Shaping a helical minibinder against ribonuclease H

A tryptophan on one of the target's helices offers a broad aromatic face in a largely polar site. The target is ribonuclease H from Spirochaetota, an enzyme that cuts the RNA strand of RNA–DNA hybrids.

Target sequence: MEKIIVYTDGGCWGNPGVGGWACVVIAEGEARELSGGEKLTTNNRMELTAAISALTAIYNTERFRNIPVLVNIDSQYVKNGITSWIHNWKKNGWKTAAKKPVLNQELWQKLDALNASLNVEWNWVKGHAGVEYNERCDQLCQMEMSKLK

Starting binder: SVEERRRLYEEIAEILDEIERGLQMILEGLDGIRSRLKRLAFAIRRAGLRSEEYERRIEEVERLIEEVLRRLAEVMALAEEFRRAFEAFEAAQ

Structure prediction before any mutation:
Amino acid sequence: MEKIIVYTDGGCWGNPGVGGWACVVIAEGEARELSGGEKLTTNNRMELTAAISALTAIYNTERFRNIPVLVNIDSQYVKNGITSWIHNWKKNGWKTAAKKPVLNQELWQKLDALNASLNVEWNWVKGHAGVEYNERCDQLCQMEMSKLK
Amino acid sequence: SVEERRRLYEEIAEILDEIERGLQMILEGLDGIRSRLKRLAFAIRRAGLRSEEYERRIEEVERLIEEVLRRLAEVMALAEEFRRAFEAFEAAQ
Repeated sequence: MEKIIVYTDGGCWGNPGVGGWACVVIAEGEARELSGGEKLTTNNRMELTAAISALTAIYNTERFRNIPVLVNIDSQYVKNGITSWIHNWKKNGWKTAAKKPVLNQELWQKLDALNASLNVEWNWVKGHAGVEYNERCDQLCQMEMSKLK
Repeated sequence: SVEERRRLYEEIAEILDEIERGLQMILEGLDGIRSRLKRLAFAIRRAGLRSEEYERRIEEVERLIEEVLRRLAEVMALAEEFRRAFEAFEAAQ
């Protein structure tokens, strides 16, 4: 069974500030690059956007919907949300203890829906990763941010 | 009174929300630092310098981040414990 392989990266020059996101989606022996930027955002939002954009592209390609997807992620924020926080958020109707919307709720809801609609495996990458694709994602992020400076 | 207890629970919930938002902002900063250290490692490698020592130090920072996250999770669990207590209190009304 051939998996679709995803690498993501997000970055931001300030917090908040000019940000960029990128991903590489490897399917059917081909690598597809996606990237974008925002003039005023945060690092966390860019990390989420990178993952969302990759999974959205996969979901929009009908033949990929039942193919296992391996997402290589190195964001602690995304890891903790996916593995822990999201369970309570969903149970509590996406409200905090004080009944306020969860921070970045709209992005988390998109990611959760995509995660549920596809066969996704999250691989937490420590220290080292596929150097070629990690560097490419970083390059794309920097390019996008430079465009918006 | 019941109303006084409700007001106190609501105040505690607001404080826990502020702590949780602060914890998420700290995590964002840690991810930002990790990203910049990765870019530094790439730049050092491209300059033809040995990056092994810097990579090892980056891994040490990542382990410290994991420990911080574990301890922060204990604080966030308190918020969930409060939520359950508050729901039980409301159900008894």

Every structure and verdict here comes from prediction, not from measured binding. Each mutant is made from the best design so far and compared with it.

What does E14L/R45M do in the binder's first helix?

Result: The pair is computed to be unfavorable. Binder Glu14 lies against target Ala98 and forms a salt bridge with Lys100, while binder Arg45 only grazes the target. The mutant has no reliable predicted placement, possibly because leucine cannot keep that bridge.

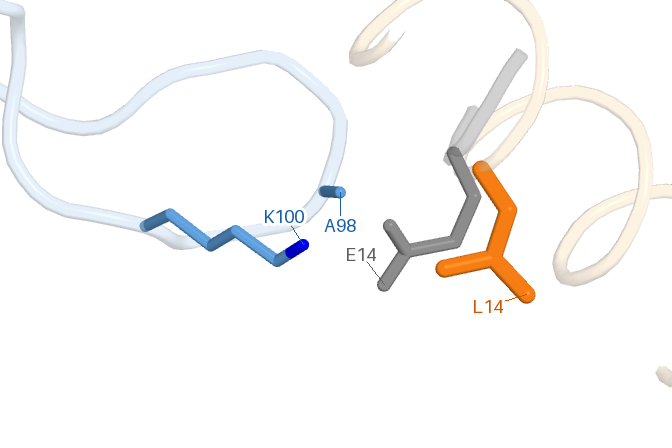
E14L is overlaid on the earlier pose near target Ala98 and Lys100, with the old side chain gray, the new one orange and target residues blue. Only one of the repeated predictions is pictured each time, with dashes for its possible hydrogen bonds; some don't hold up in repeat predictions, and the text doesn't count them.

How does E62K/L69K/E80D fare in the second helix?

Result: It is computed to be unfavorable, and its docking is uncertain. Binder Leu69 rests on target Gln76, whereas the two glutamates make only marginal contact. Putting a charge in the leucine's place may be costly, though the substitutions cannot be separated.

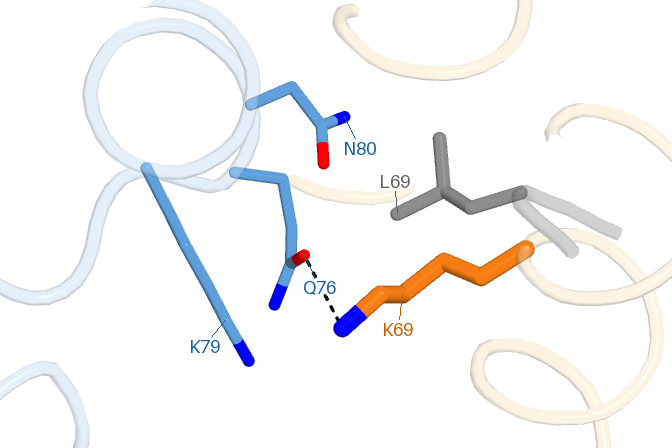
L69K appears beside target Gln76, Lys79 and Asn80.

What about E62R/E66Q on the same helix?

Result: This too is computed to be unfavorable. Both binder glutamates brush target Lys126. No clear binding mode emerges for the mutant, perhaps because it brings positive charge to a place where negative charge suits that lysine.

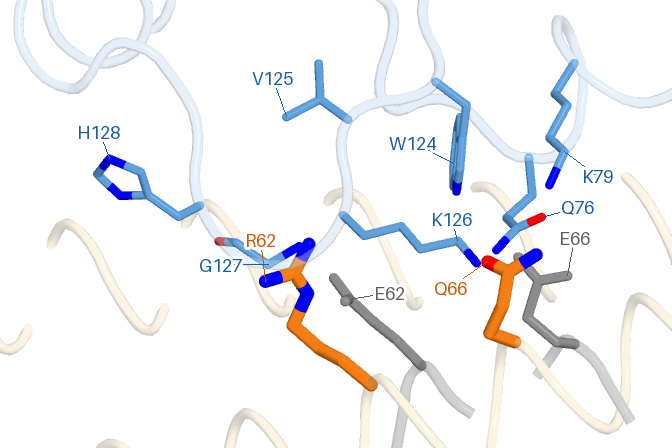
E62R/E66Q is overlaid on the earlier pose near target Trp124, Lys126 and Gly127.

What follows from A79H/R83K, farther along the second helix?

Result: The change is computed to be favorable and is carried forward. Binder Arg83 only skims target Asn92, and neither new residue holds a steady contact. Elsewhere, binder Phe42 gains packing against target Asp138, and binder Glu62 a hydrogen bond to target His128. Binder Gln24 loses its packing on target Trp85, and binder Asp31 its hydrogen bond to target Ser75. These shifts offer no clear explanation.

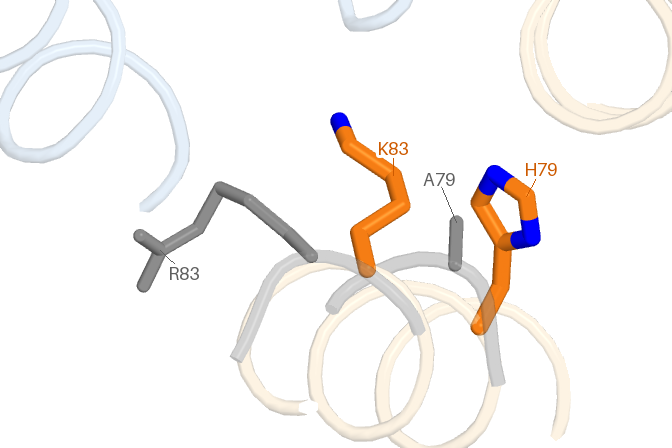
A79H/R83K is shown with the old binder laid onto the new pose and no target residue close enough to draw.

How does D31Y/M76V, one substitution in each helix, compare?

Result: It is computed to be strongly unfavorable. Binder Asp31 hydrogen-bonds to the backbone of target Gln76 and Tyr77, and binder Met76 leans on target Trp85. Tyrosine may be too bulky for the first role and valine too short for the second. The mutant cannot be placed with confidence.

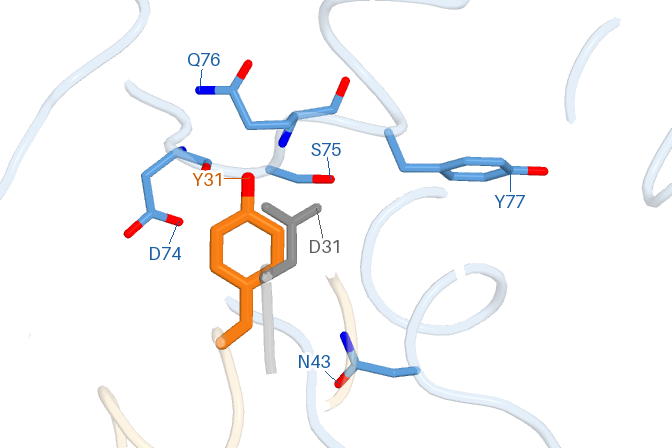
D31Y is overlaid on the earlier pose near target Ser75, Gln76 and Tyr77.

What happens with A13S/E14K in the first helix?

Result: The effect is computed to be strongly unfavorable, with no dependable pose. Binder Ala13 nestles against target Ala97 and Ala98, a small nonpolar patch that may suit serine less. Lysine at binder position 14 probably turns attraction to target Lys100 into repulsion.

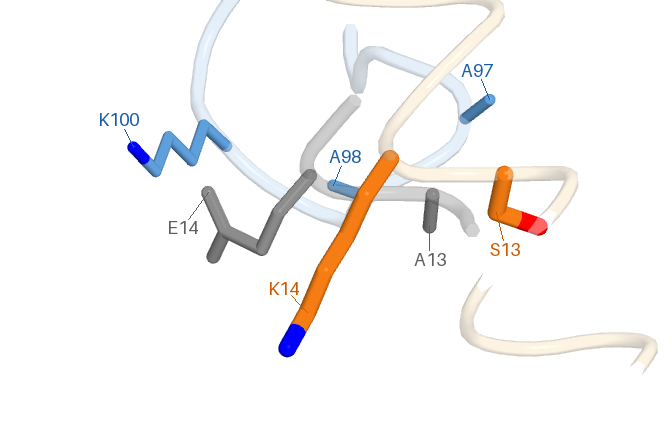
A13S/E14K appears with target Ala97, Ala98 and Lys100.

And E28R/K38P, farther along that helix?

Result: This mutant is computed to be unfavorable. Binder Glu28 hydrogen-bonds to target Asn15 and the Asn44 backbone, and binder Lys38 pairs with target Asp74. Arginine cannot accept hydrogen bonds as glutamate does, while proline removes a charge and can kink a helix. Either could explain the uncertain docking.

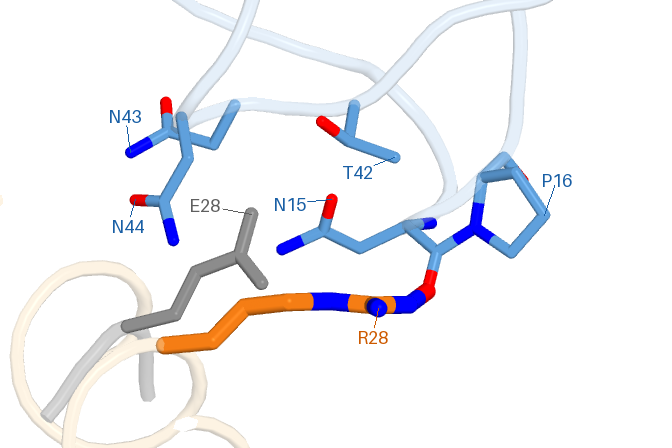
E28R is shown among target Asn15, Asn43 and Asn44.

What does A13V/D17V/E28N do to the first helix's fit?

Result: The trio is computed to be strongly unfavorable, leaving the pose unresolved. Binder Asp17 hydrogen-bonds to target Thr96 and the backbone of Ala97 and Ala98, which a valine side chain cannot do. Binder Val13 may also crowd that loop, and binder Asn28 may fall short of glutamate's partners.

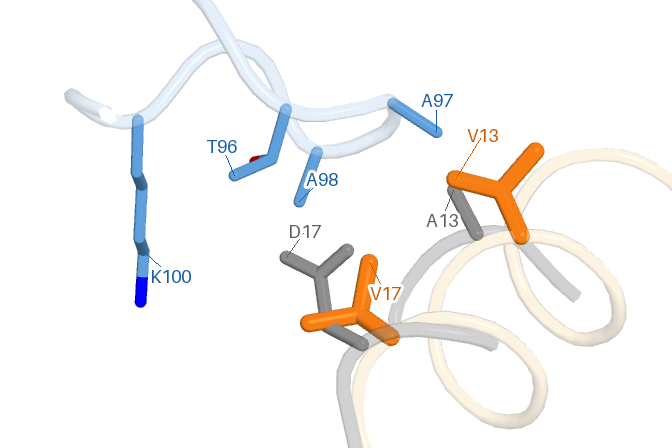
A13V/D17V appears beside target Thr96, Ala97 and Ala98.

How does S35L/R39Y/E62Q, spanning both helices, turn out?

Result: It is computed to be strongly unfavorable. Binder Ser35 lies at the edge of contact with target Gly10, while binder Arg39 and Glu62 hydrogen-bond to target Gln142 and His128, respectively. Disturbed bonds or added bulk may be responsible, but there is no trustworthy pose to check.

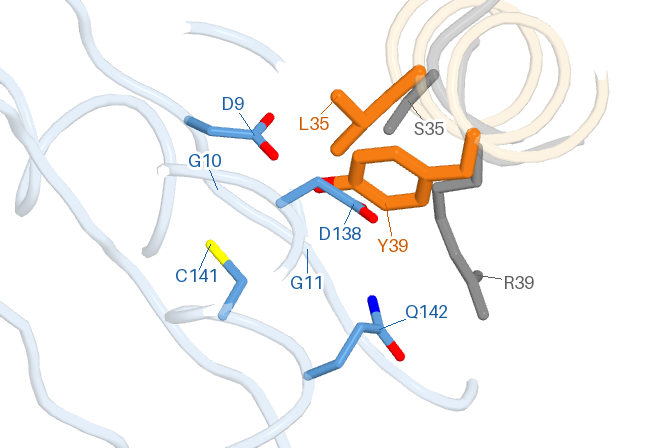
S35L/R39Y is overlaid on the earlier pose near target Gly10, Asp138 and Gln142.

What comes of E28L/M76L/R84D?

Result: Together they are computed to be strongly unfavorable, with no settled placement. Leucine cannot make binder Glu28's hydrogen bonds, a plausible cause. However, the mutant also alters binder Met76, against target Trp85, and binder Arg84, which grazes target Asn88.

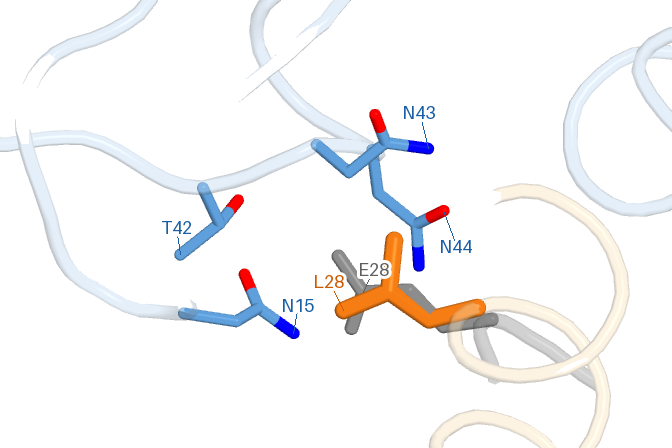
E28L is overlaid on the earlier pose beside target Asn15, Asn43 and Asn44.

What is the effect of E14D/D17N in the first helix?

Result: Though chemically modest, it is computed to be strongly unfavorable. The shorter binder Asp14 may not reach target Lys100, and binder Asn17 lacks the charge that probably suits the backbone amides of target Ala97 and Ala98. The modelled complex is unreliable.

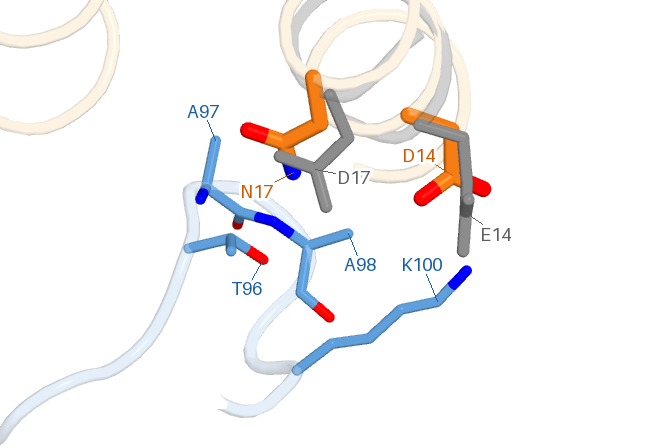
E14D/D17N is overlaid on the earlier pose with target Thr96, Ala97, Ala98 and Lys100.

How does Q24L/F82L, one substitution per helix, fare?

Result: It is computed to be strongly favorable and becomes the best design so far. Binder Gln24 only brushes target Trp85, Trp89 and Leu103, whereas binder Leu24 packs against target Tyr77 and Trp85. A nonpolar side chain against these rings is the likely gain, although F82L, with no steady target contact, may contribute. A salt bridge from binder Arg45 to target Glu135 is lost.

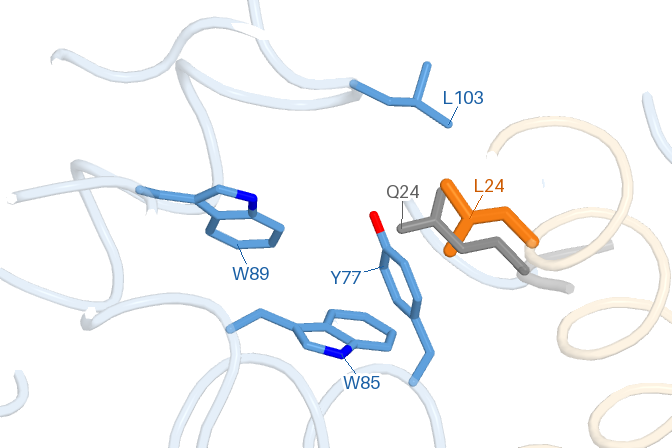
Q24L is shown with target Tyr77, Trp85, Trp89 and Leu103.

What about R34E/L37I in the first helix?

Result: The pair is computed to be unfavorable. Binder Arg34 hydrogen-bonds to the backbone of target Asp74; glutamate holds no steady contact and may be repelled by that aspartate. Binder position 37 has no lasting contact either way. Gains elsewhere, including a salt bridge from binder Glu66 to target Lys126, apparently do not compensate.

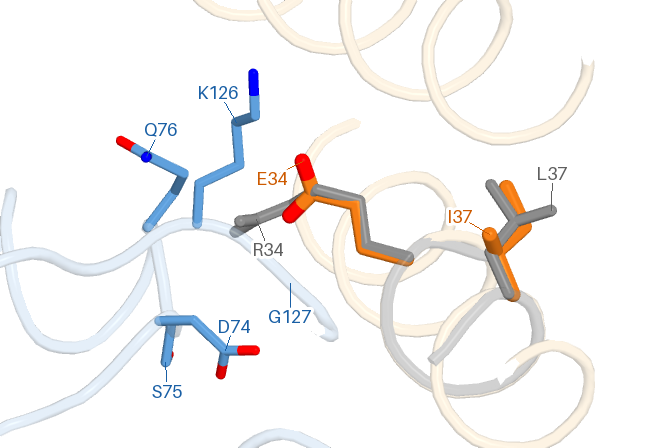
R34E/L37I appears near target Asp74, Ser75 and Lys126.

What does L16V/D17I do earlier in that helix?

Result: It is computed to be strongly unfavorable, and no convincing pose remains. Binder Leu16 rests on target Ala97, next to binder Asp17's hydrogen bonds with the same loop. Isoleucine cannot supply those bonds, which fits the other mutants that replace this aspartate.

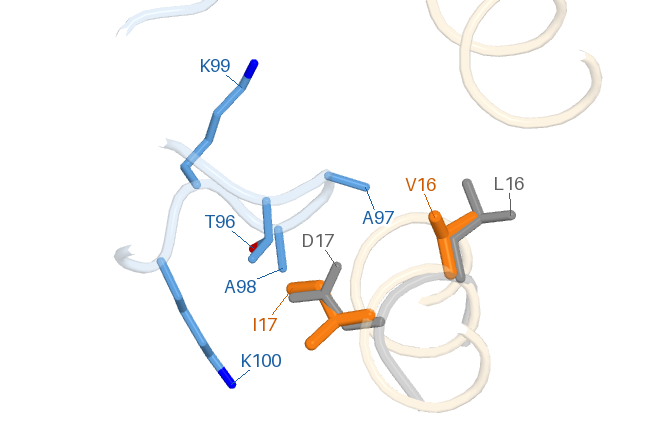
L16V/D17I is overlaid on the earlier pose beside target Thr96, Ala97 and Ala98.

How does A41K/F42E, near the first helix's end, compare?

Result: This change is computed to be unfavorable. Binder Ala41 touches target His128, a contact lysine loses. Binder Phe42 covers target Asn134, Glu135 and Asp138, whereas glutamate sits close to Glu135 and probably repels it. Binder Lys38 also loses its salt bridge to target Asp9 and approaches the like charge of target Lys126.

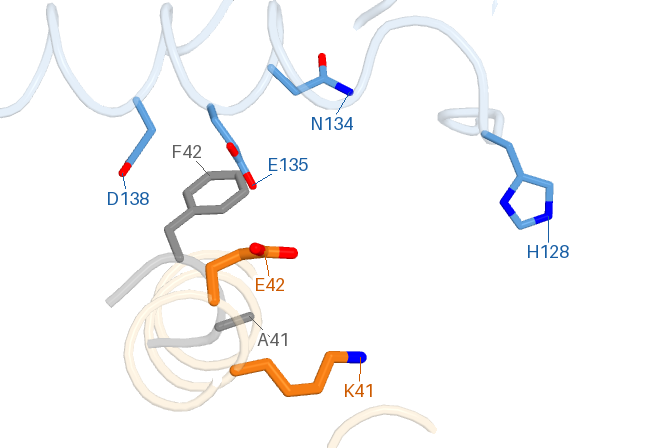
A41K/F42E is shown with target His128, Asn134, Glu135 and Asp138.

What happens with Y9F/E11A/E74K, spread over both helices?

Result: The set is computed to be strongly favorable and is kept. None of these positions steadily contacts the target before or after, so the effect is presumably indirect. Binder Glu28 gains a hydrogen bond to target Asn44, binder Arg34 one to the target Val125 backbone, and binder Arg39 a salt bridge with target Asp138. Other contacts lapse, including binder Leu16 on target Ala97, and the cause stays unclear.

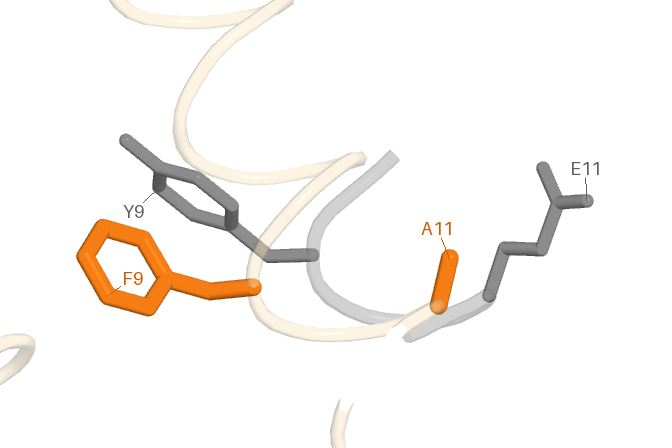
Y9F/E11A is shown with no target residue near enough to draw.

The best design overall carries Y9F/E11A/Q24L/E74K/A79H/F82L/R83K. It is computed to be strongly favorable relative to the start, with a confidently predicted interface.

Final sequence: SVEERRRLFEAIAEILDEIERGLLMILEGLDGIRSRLKRLAFAIRRAGLRSEEYERRIEEVERLIEEVLRRLAKVMALHEELKRAFEAFEAAQ

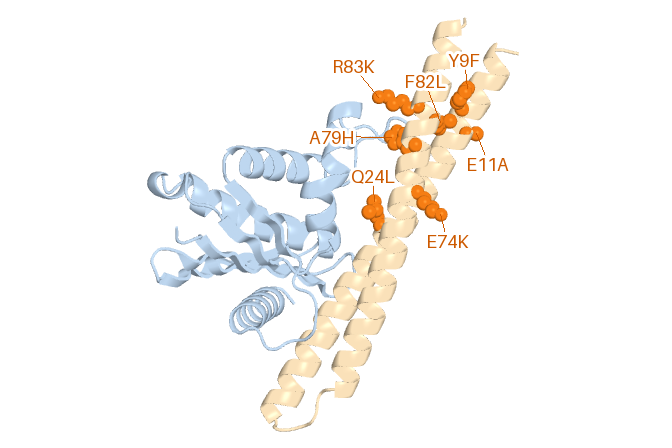
The final complex shows the target in pale blue and the binder in pale orange, with side chains changed from the start as orange spheres.

What does this target want from a binder? The predictions favor nonpolar side chains on its aromatic patch: binder Leu24 and Leu27 against target Tyr77, and binder Leu24, Leu69, Leu72 and Met76 against target Trp85. They favor acidic residues at binder positions 17, 28 and 31 to bond with the target backbone, and glutamate at 14 to meet target Lys100. Basic binder residues suit the target's aspartates, with Arg34 and Lys38 facing Asp74, and Arg39 facing Asp138. The binder also keeps a small alanine at 13 and an uncharged ring at 42.

The predictions argue against removing those backbone-binding acids, reversing paired charges, putting an acid beside target Glu135, or placing proline in the contact helix. Because every mutant combines substitutions, each single-position preference remains an inference.